Student: This site on the bacterial HicB-like antitoxin of toxin-antitoxin system domain-containing protein mixes acidic side chains, arginines and hydrophobic patches. How can a nanobody cover the greasy parts while satisfying charges of both signs?

The target sequence is: MATKSYTAIVEREGSGYVALCPELDVASQGDTVESATANLKEAVELFLECADPAEVERRLHTEVFVTRFEAANG

The starting nanobody is: EVQLVESGGRLVRTGGSLRLSCAASGDTFSILSVGWFRQAPGKEREVVAEIGLRFGRIWHADFVKGRFTISRDNAKNTVYLQMNSLKPEDTAVYYCAARAINSIDGLPDHWGQGTQVTVSS

Predicted complex (target, then binder):
Amino acid sequence: MATKSYTAIVEREGSGYVALCPELDVASQGDTVESATANLKEAVELFLECADPAEVERRLHTEVFVTRFEAANG
Amino acid sequence: EVQLVESGGRLVRTGGSLRLSCAASGDTFSILSVGWFRQAPGKEREVVAEIGLRFGRIWHADFVKGRFTISRDNAKNTVYLQMNSLKPEDTAVYYCAARAINSIDGLPDHWGQGTQVTVSS
Repeated sequence: MATKSYTAIVEREGSGYVALCPELDVASQGDTVESATANLKEAVELFLECADPAEVERRLHTEVFVTRFEAANG
Repeated sequence: EVQLVESGGRLVRTGGSLRLSCAASGDTFSILSVGWFRQAPGKEREVVAEIGLRFGRIWHADFVKGRFTISRDNAKNTVYLQMNSLKPEDTAVYYCAARAINSIDGLPDHWGQGTQVTVSS
């Protein structure tokens, strides 16, 4: 069973959450961080299974890095 | 529901420039990305450019790279396609289309009515 790791970026939107997978430009939503992430996983799996290979290729970013930094705020 | 309205298509000469606009209204919070597509007479519809509304990621098809630029004005919920160095081959109906956050099939969920671009020799 081969798996590949993907990134989930989760933001609050109104009363719920939106989860985005930046490697594939796929998103989903849920009422909690956990459900938004689970729904995103399902969406990514279905996209990889069903989408036209050309569509997957044009969206794919094979290296995504998420980091934090400090800045002086106004 | 999301609605998309294109404008700006017209007749231009080869080598000319044109900017298309796509205004979004309705439930725009549900939109993940906006793309420009075109369909020339007798041809299949093809993706020209796309901009992601979350990270501002931009993609252009190879056949327009260096000539067309997609961009966005967040304050106006409007996406633009700046078309430079136009060729007769760019003649087509241009559509804007949106992918929703919940879309799984990779295809846009909402389409505009189209705006005609004609490039004369």

Tutor: It has to match shape and charge locally, since burying a charged group without a partner is costly. All structures and outcomes here are computed predictions, with no binding measurements behind them. Each mutant is compared with the template, the best design so far. Numbering runs sequentially along each chain, without an antibody scheme.

Student: What does mutating the binder's glycine 106 to alanine do in CDR3?

Tutor: It is expected to reduce affinity. The backbone of Gly106 hydrogen bonds to the target's Arg59, and the mutant cannot be placed reliably. Glycine may allow a close approach or a backbone shape that even a methyl group disturbs.

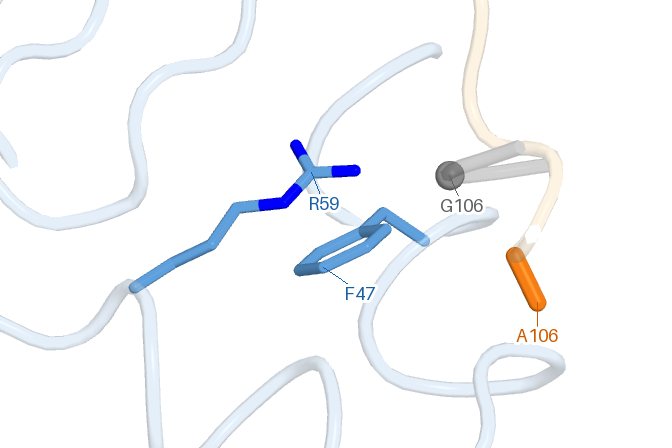
Glycine 106 to alanine is laid onto the template's pose near target Phe47 and Arg59, with the old residue gray, the new one orange and the target's residues blue. Only one of the repeated predictions is pictured each time, with dashes for its possible hydrogen bonds; a bond that most other predictions lack is treated as absent in the text.

Student: And arginine 57 to threonine, in CDR2?

Tutor: Computed binding goes down. Arg57 lies against the target's loop residues Pro22 and His61, hydrogen bonding to the proline's backbone and to the histidine. Threonine is probably too short to do this, though the mutant's pose is uncertain.

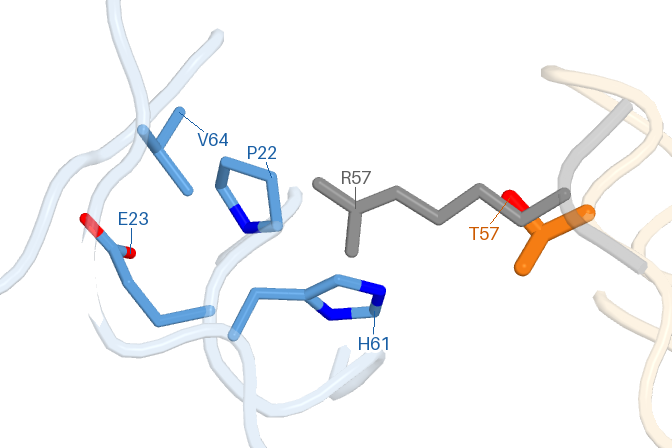
Arginine 57 to threonine is shown with target Pro22, Glu23, His61 and Val64.

Student: What about isoleucine 101 to tryptophan, in CDR3?

Tutor: That is a predicted loss. Ile101 rests on the target's strands at Val18, Ala27 and Ser28. No dependable complex emerges with tryptophan, whose broad rings may fit that surface poorly.

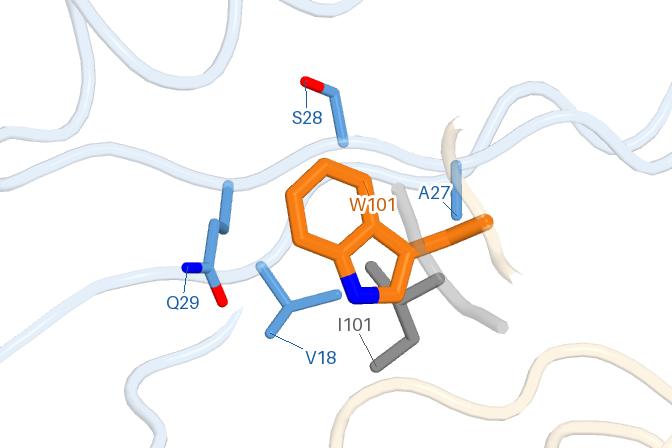
Isoleucine 101 to tryptophan appears beside target Val18, Ala27, Ser28 and Gln29.

Student: How does glycine 106 to lysine fare?

Tutor: Affinity is expected to fall, and the binding geometry becomes unclear. Where glycine offers only its backbone to the target's Arg59, lysine adds bulk and a like charge. Given the alanine result, bulk alone could be enough.

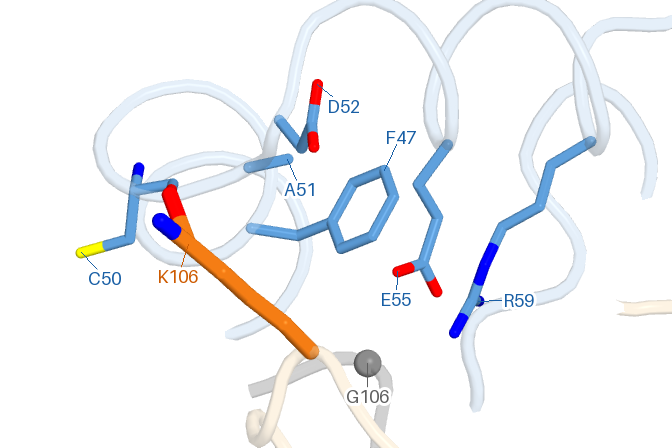
Glycine 106 to lysine is drawn with target residues including Phe47, Glu55 and Arg59.

Student: Suppose the mutation is arginine 54 to tryptophan, in CDR2.

Tutor: Computed binding drops. Arg54 forms salt bridges with the target's Glu11 and Glu13. The mutant has no trustworthy pose, but a neutral ring cannot supply that charge pairing, which is the likely cost.

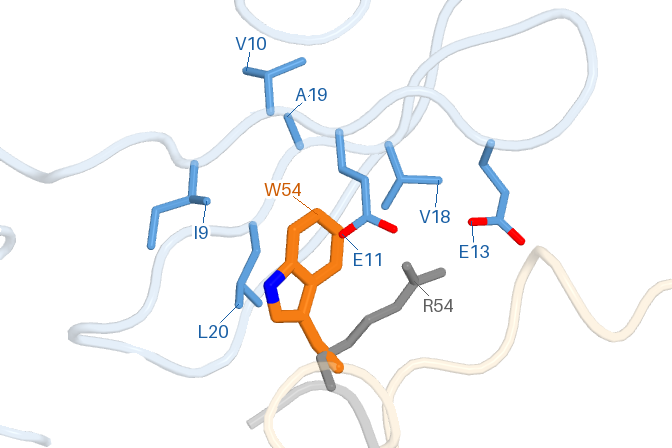
Arginine 54 to tryptophan is shown among target residues including Glu11, Glu13 and Leu20.

Student: What happens with glutamate 50 to asparagine, also in CDR2?

Tutor: The prediction is a loss. Glu50 sits near the like charge of the target's Asp25, but also makes a salt bridge to its Arg58. Removing the charge may sacrifice more attraction than it relieves repulsion, although asparagine's contacts are unresolved.

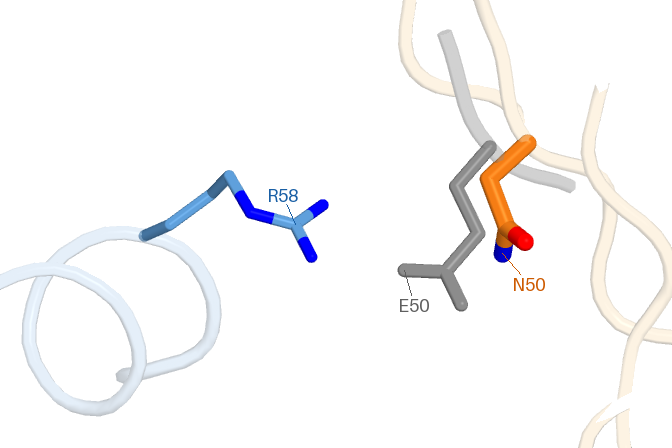
Glutamate 50 to asparagine is shown with target Arg58.

Student: And glycine 106 to glutamate?

Tutor: This is expected to reduce affinity too. An acid might in principle pair with the target's Arg59, but no convincing arrangement replaces glycine's backbone bond. Small, positive and negative side chains all lose here, which suggests a constraint of space or backbone shape.

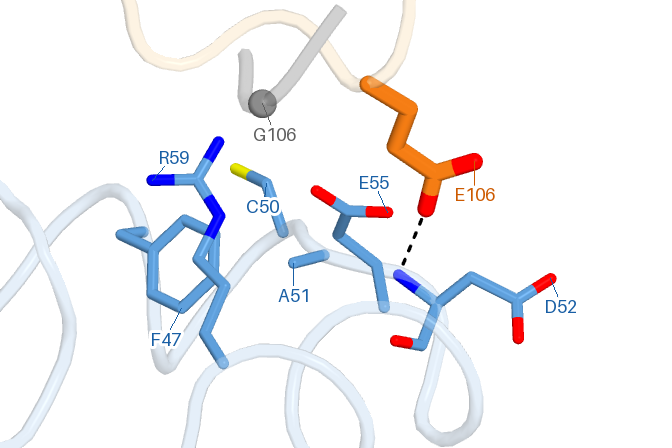
Glycine 106 to glutamate appears with target residues including Asp52, Glu55 and Arg59.

Student: What of arginine 99 to asparagine, in CDR3?

Tutor: Computed binding goes down, so the starting design is still the template. Arg99 forms a salt bridge with the target's Asp25, hydrogen bonds to its backbone, and leans against target Arg59 despite their like charges. The mutant's placement is doubtful, and asparagine presumably lacks the reach and charge to hold Asp25.

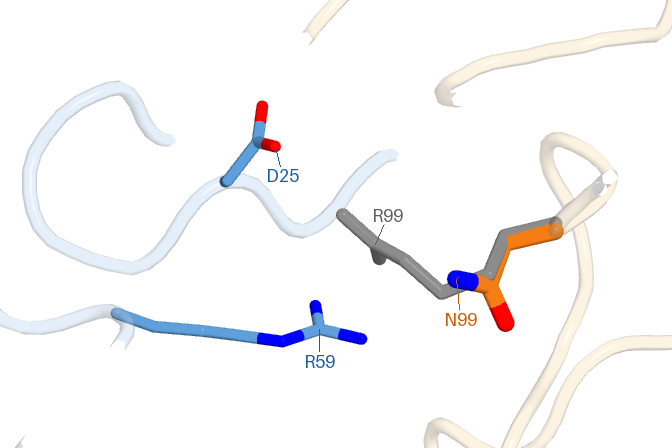
Arginine 99 to asparagine is drawn beside target Asp25 and Arg59.

Student: How about phenylalanine 55 to leucine, in CDR2?

Tutor: That is a large predicted gain, and this mutant becomes the template. Phe55 touches the target's Ile9, Leu20 and Pro22, while Leu55 exchanges Ile9 for Asp25. Elsewhere, binder Glu50, Asp105 and Leu107 settle against target Arg58, Leu46 and Phe47 respectively, and Glu50 no longer sits close to Asp25.

Binder Arg54 gives up its bridge to target Glu11, and binder Arg57 its packing against Pro22. The smaller hydrophobic side chain seems to let the whole nanobody seat better.

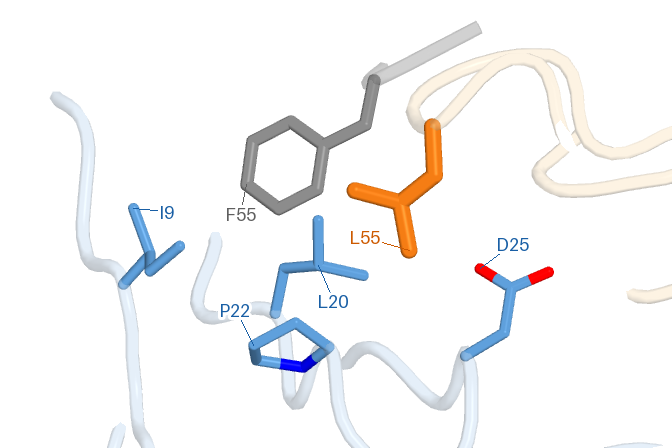
Phenylalanine 55 to leucine is shown with target Ile9, Leu20, Pro22 and Asp25.

Student: On that template, what does tryptophan 59 to glycine do in CDR2?

Tutor: Computed binding falls sharply. Trp59 lies against Arg58 on a target helix, and an aromatic face suits arginine's flat, positive end. Glycine removes that surface, which may be why no reliable pose remains.

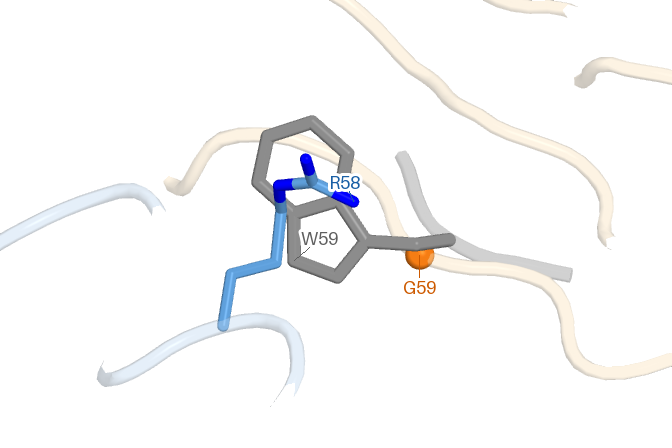
Tryptophan 59 to glycine appears next to target Arg58.

Student: And arginine 57 to tyrosine?

Tutor: Predicted affinity is about the same, so the template keeps arginine. Tyrosine preserves the hydrogen bond to the target's Pro22 backbone and touches Pro22, Asp25 and His61. The hydrogen bond to His61 goes, as does binder Leu55's contact with Asp25. Set beside threonine, this suggests that reach matters more than charge here.

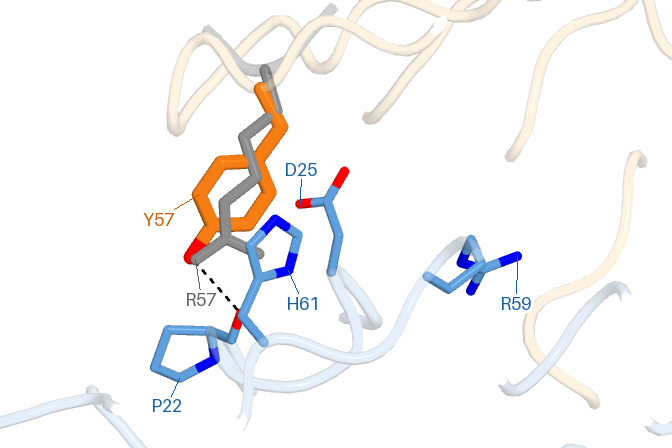
Arginine 57 to tyrosine is drawn with target Pro22, Asp25, Arg59 and His61.

Student: What comes of isoleucine 101 to leucine?

Tutor: A large predicted loss. In this template, Ile101 contacts the target's Val18 and Ala27 and makes a backbone-to-backbone hydrogen bond with Ser28. Leucine keeps only Val18, and binder Glu50, Leu55 and Asp105 lose packing contacts too.

Binder Asn102 gains hydrogen bonds to target Ala27 and Ser28, and binder Arg54 regains target Glu11, apparently without compensating. Moving a branch along the side chain seems enough to shift the loop on the strand.

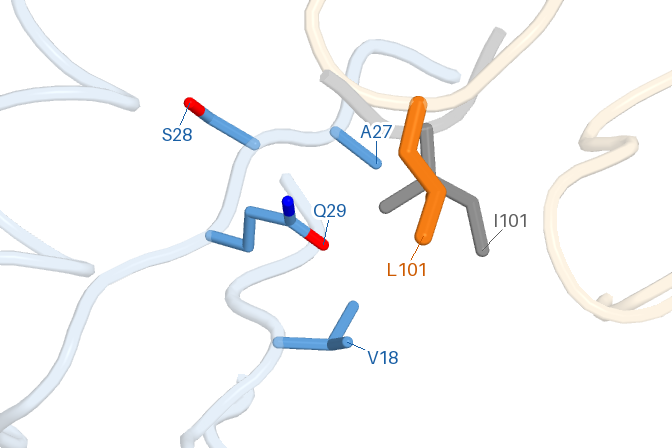
Isoleucine 101 to leucine is shown beside target Val18, Ala27, Ser28 and Gln29.

Student: And isoleucine 101 to glutamine?

Tutor: It is expected to reduce affinity greatly, and its contacts cannot be assigned with confidence. A polar amide is probably a poor partner for the target's Val18 and Ala27. Since leucine and tryptophan also lose, isoleucine's shape appears to matter along with its hydrophobicity.

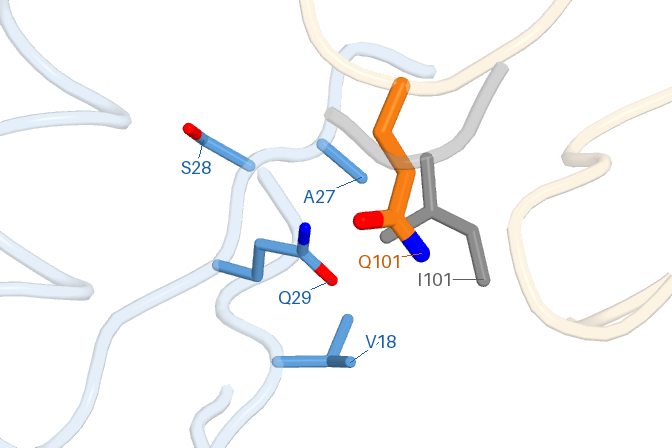
Isoleucine 101 to glutamine is drawn with target Val18, Ala27, Ser28 and Gln29.

Student: How does arginine 54 to leucine turn out?

Tutor: Computed binding goes far down, leaving no well-defined complex. The template's Arg54 still pairs with target Glu13. Neither leucine nor tryptophan can make that salt bridge, so both results point to a need for the charge.

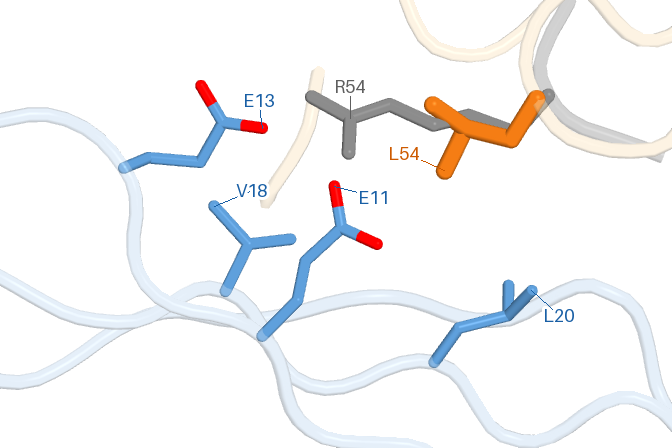
Arginine 54 to leucine appears with target Glu11, Glu13, Val18 and Leu20.

Student: What about glycine 52 to serine, in CDR2?

Tutor: It is expected to enhance affinity, and it joins Leu55 in the template. Gly52 only grazes the target's Asp25, whereas serine hydrogen bonds to it. Binder Leu32 also gains contact with Asp25, and binder Ile101 with target Gln29. A small hydroxyl plausibly gives the aspartate a partner without crowding it.

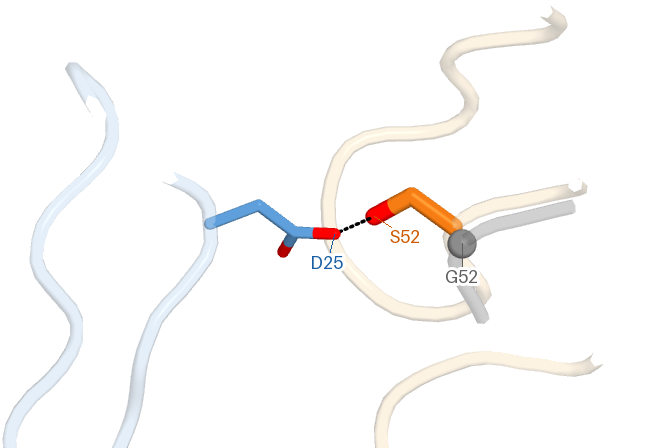
Glycine 52 to serine is shown next to target Asp25.

Student: And alanine 100 to leucine, in CDR3?

Tutor: Computed binding is essentially unchanged, and alanine stays. Ala100 has no consistent contact with the target, and leucine merely brushes its Ala27. The extra carbons seem to find little to cover.

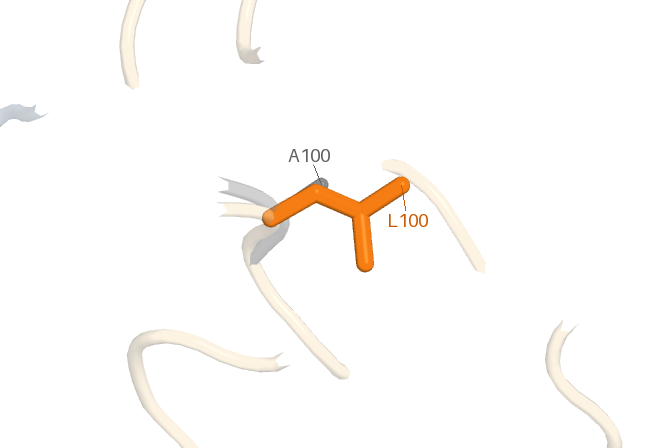
Alanine 100 to leucine is shown with no target residue near enough to draw.

Student: What does serine 33 to alanine do in CDR1?

Tutor: Computed binding goes up, and the mutation is carried forward. Either residue only skims the target's Asp25, while binder Leu107 picks up a contact with target Ala51 elsewhere. The local contacts do not explain this gain.

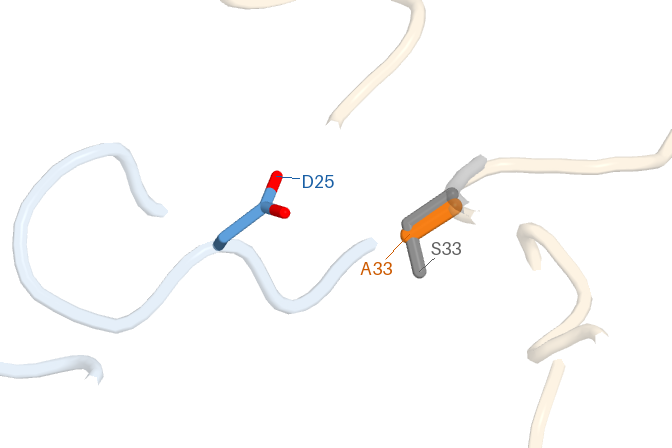
Serine 33 to alanine is drawn beside target Asp25.

Student: Which design is best overall?

Tutor: The one combining phenylalanine 55 to leucine, glycine 52 to serine and serine 33 to alanine. It shows a large predicted gain over the start, with a confidently modelled interface.

Its sequence is: EVQLVESGGRLVRTGGSLRLSCAASGDTFSILAVGWFRQAPGKEREVVAEISLRLGRIWHADFVKGRFTISRDNAKNTVYLQMNSLKPEDTAVYYCAARAINSIDGLPDHWGQGTQVTVSS

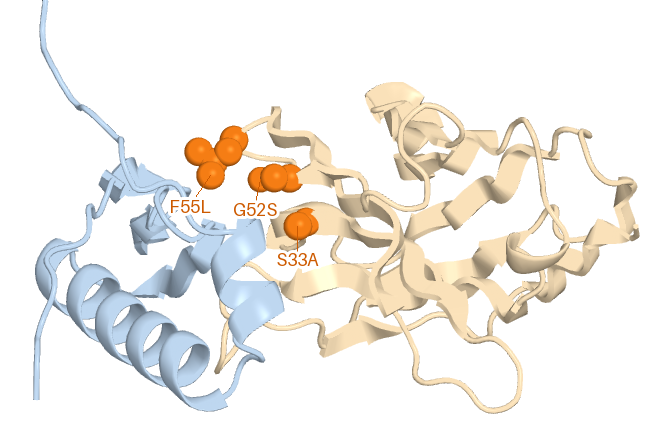
The whole final complex shows the target in pale blue and the binder in pale orange, with side chains that differ from the start as orange spheres.

Student: So what does this target want from a binder?

Tutor: The predictions favor matched charges: binder Arg54 for target Glu13, binder Arg99 for target Asp25, and binder Glu50 for target Arg58, even though Glu50 ends up near the target's acidic Asp25 and Glu55. They also favor a small hydrogen bond donor at binder position 52, facing Asp25, and alanine at 33.

For packing, they prefer leucine over phenylalanine at binder position 55, isoleucine at 101 against the strands, and tryptophan at 59 against target Arg58. Position 57 appears to need a side chain that reaches the target's Pro22 backbone, as arginine and tyrosine do. Binder Leu32 and Leu107 add hydrophobic contacts, though no mutant tests them. The changes to avoid, by these predictions, are neutralizing the salt bridges, shortening residue 57 or 59, reshaping Ile101 and adding a side chain at Gly106.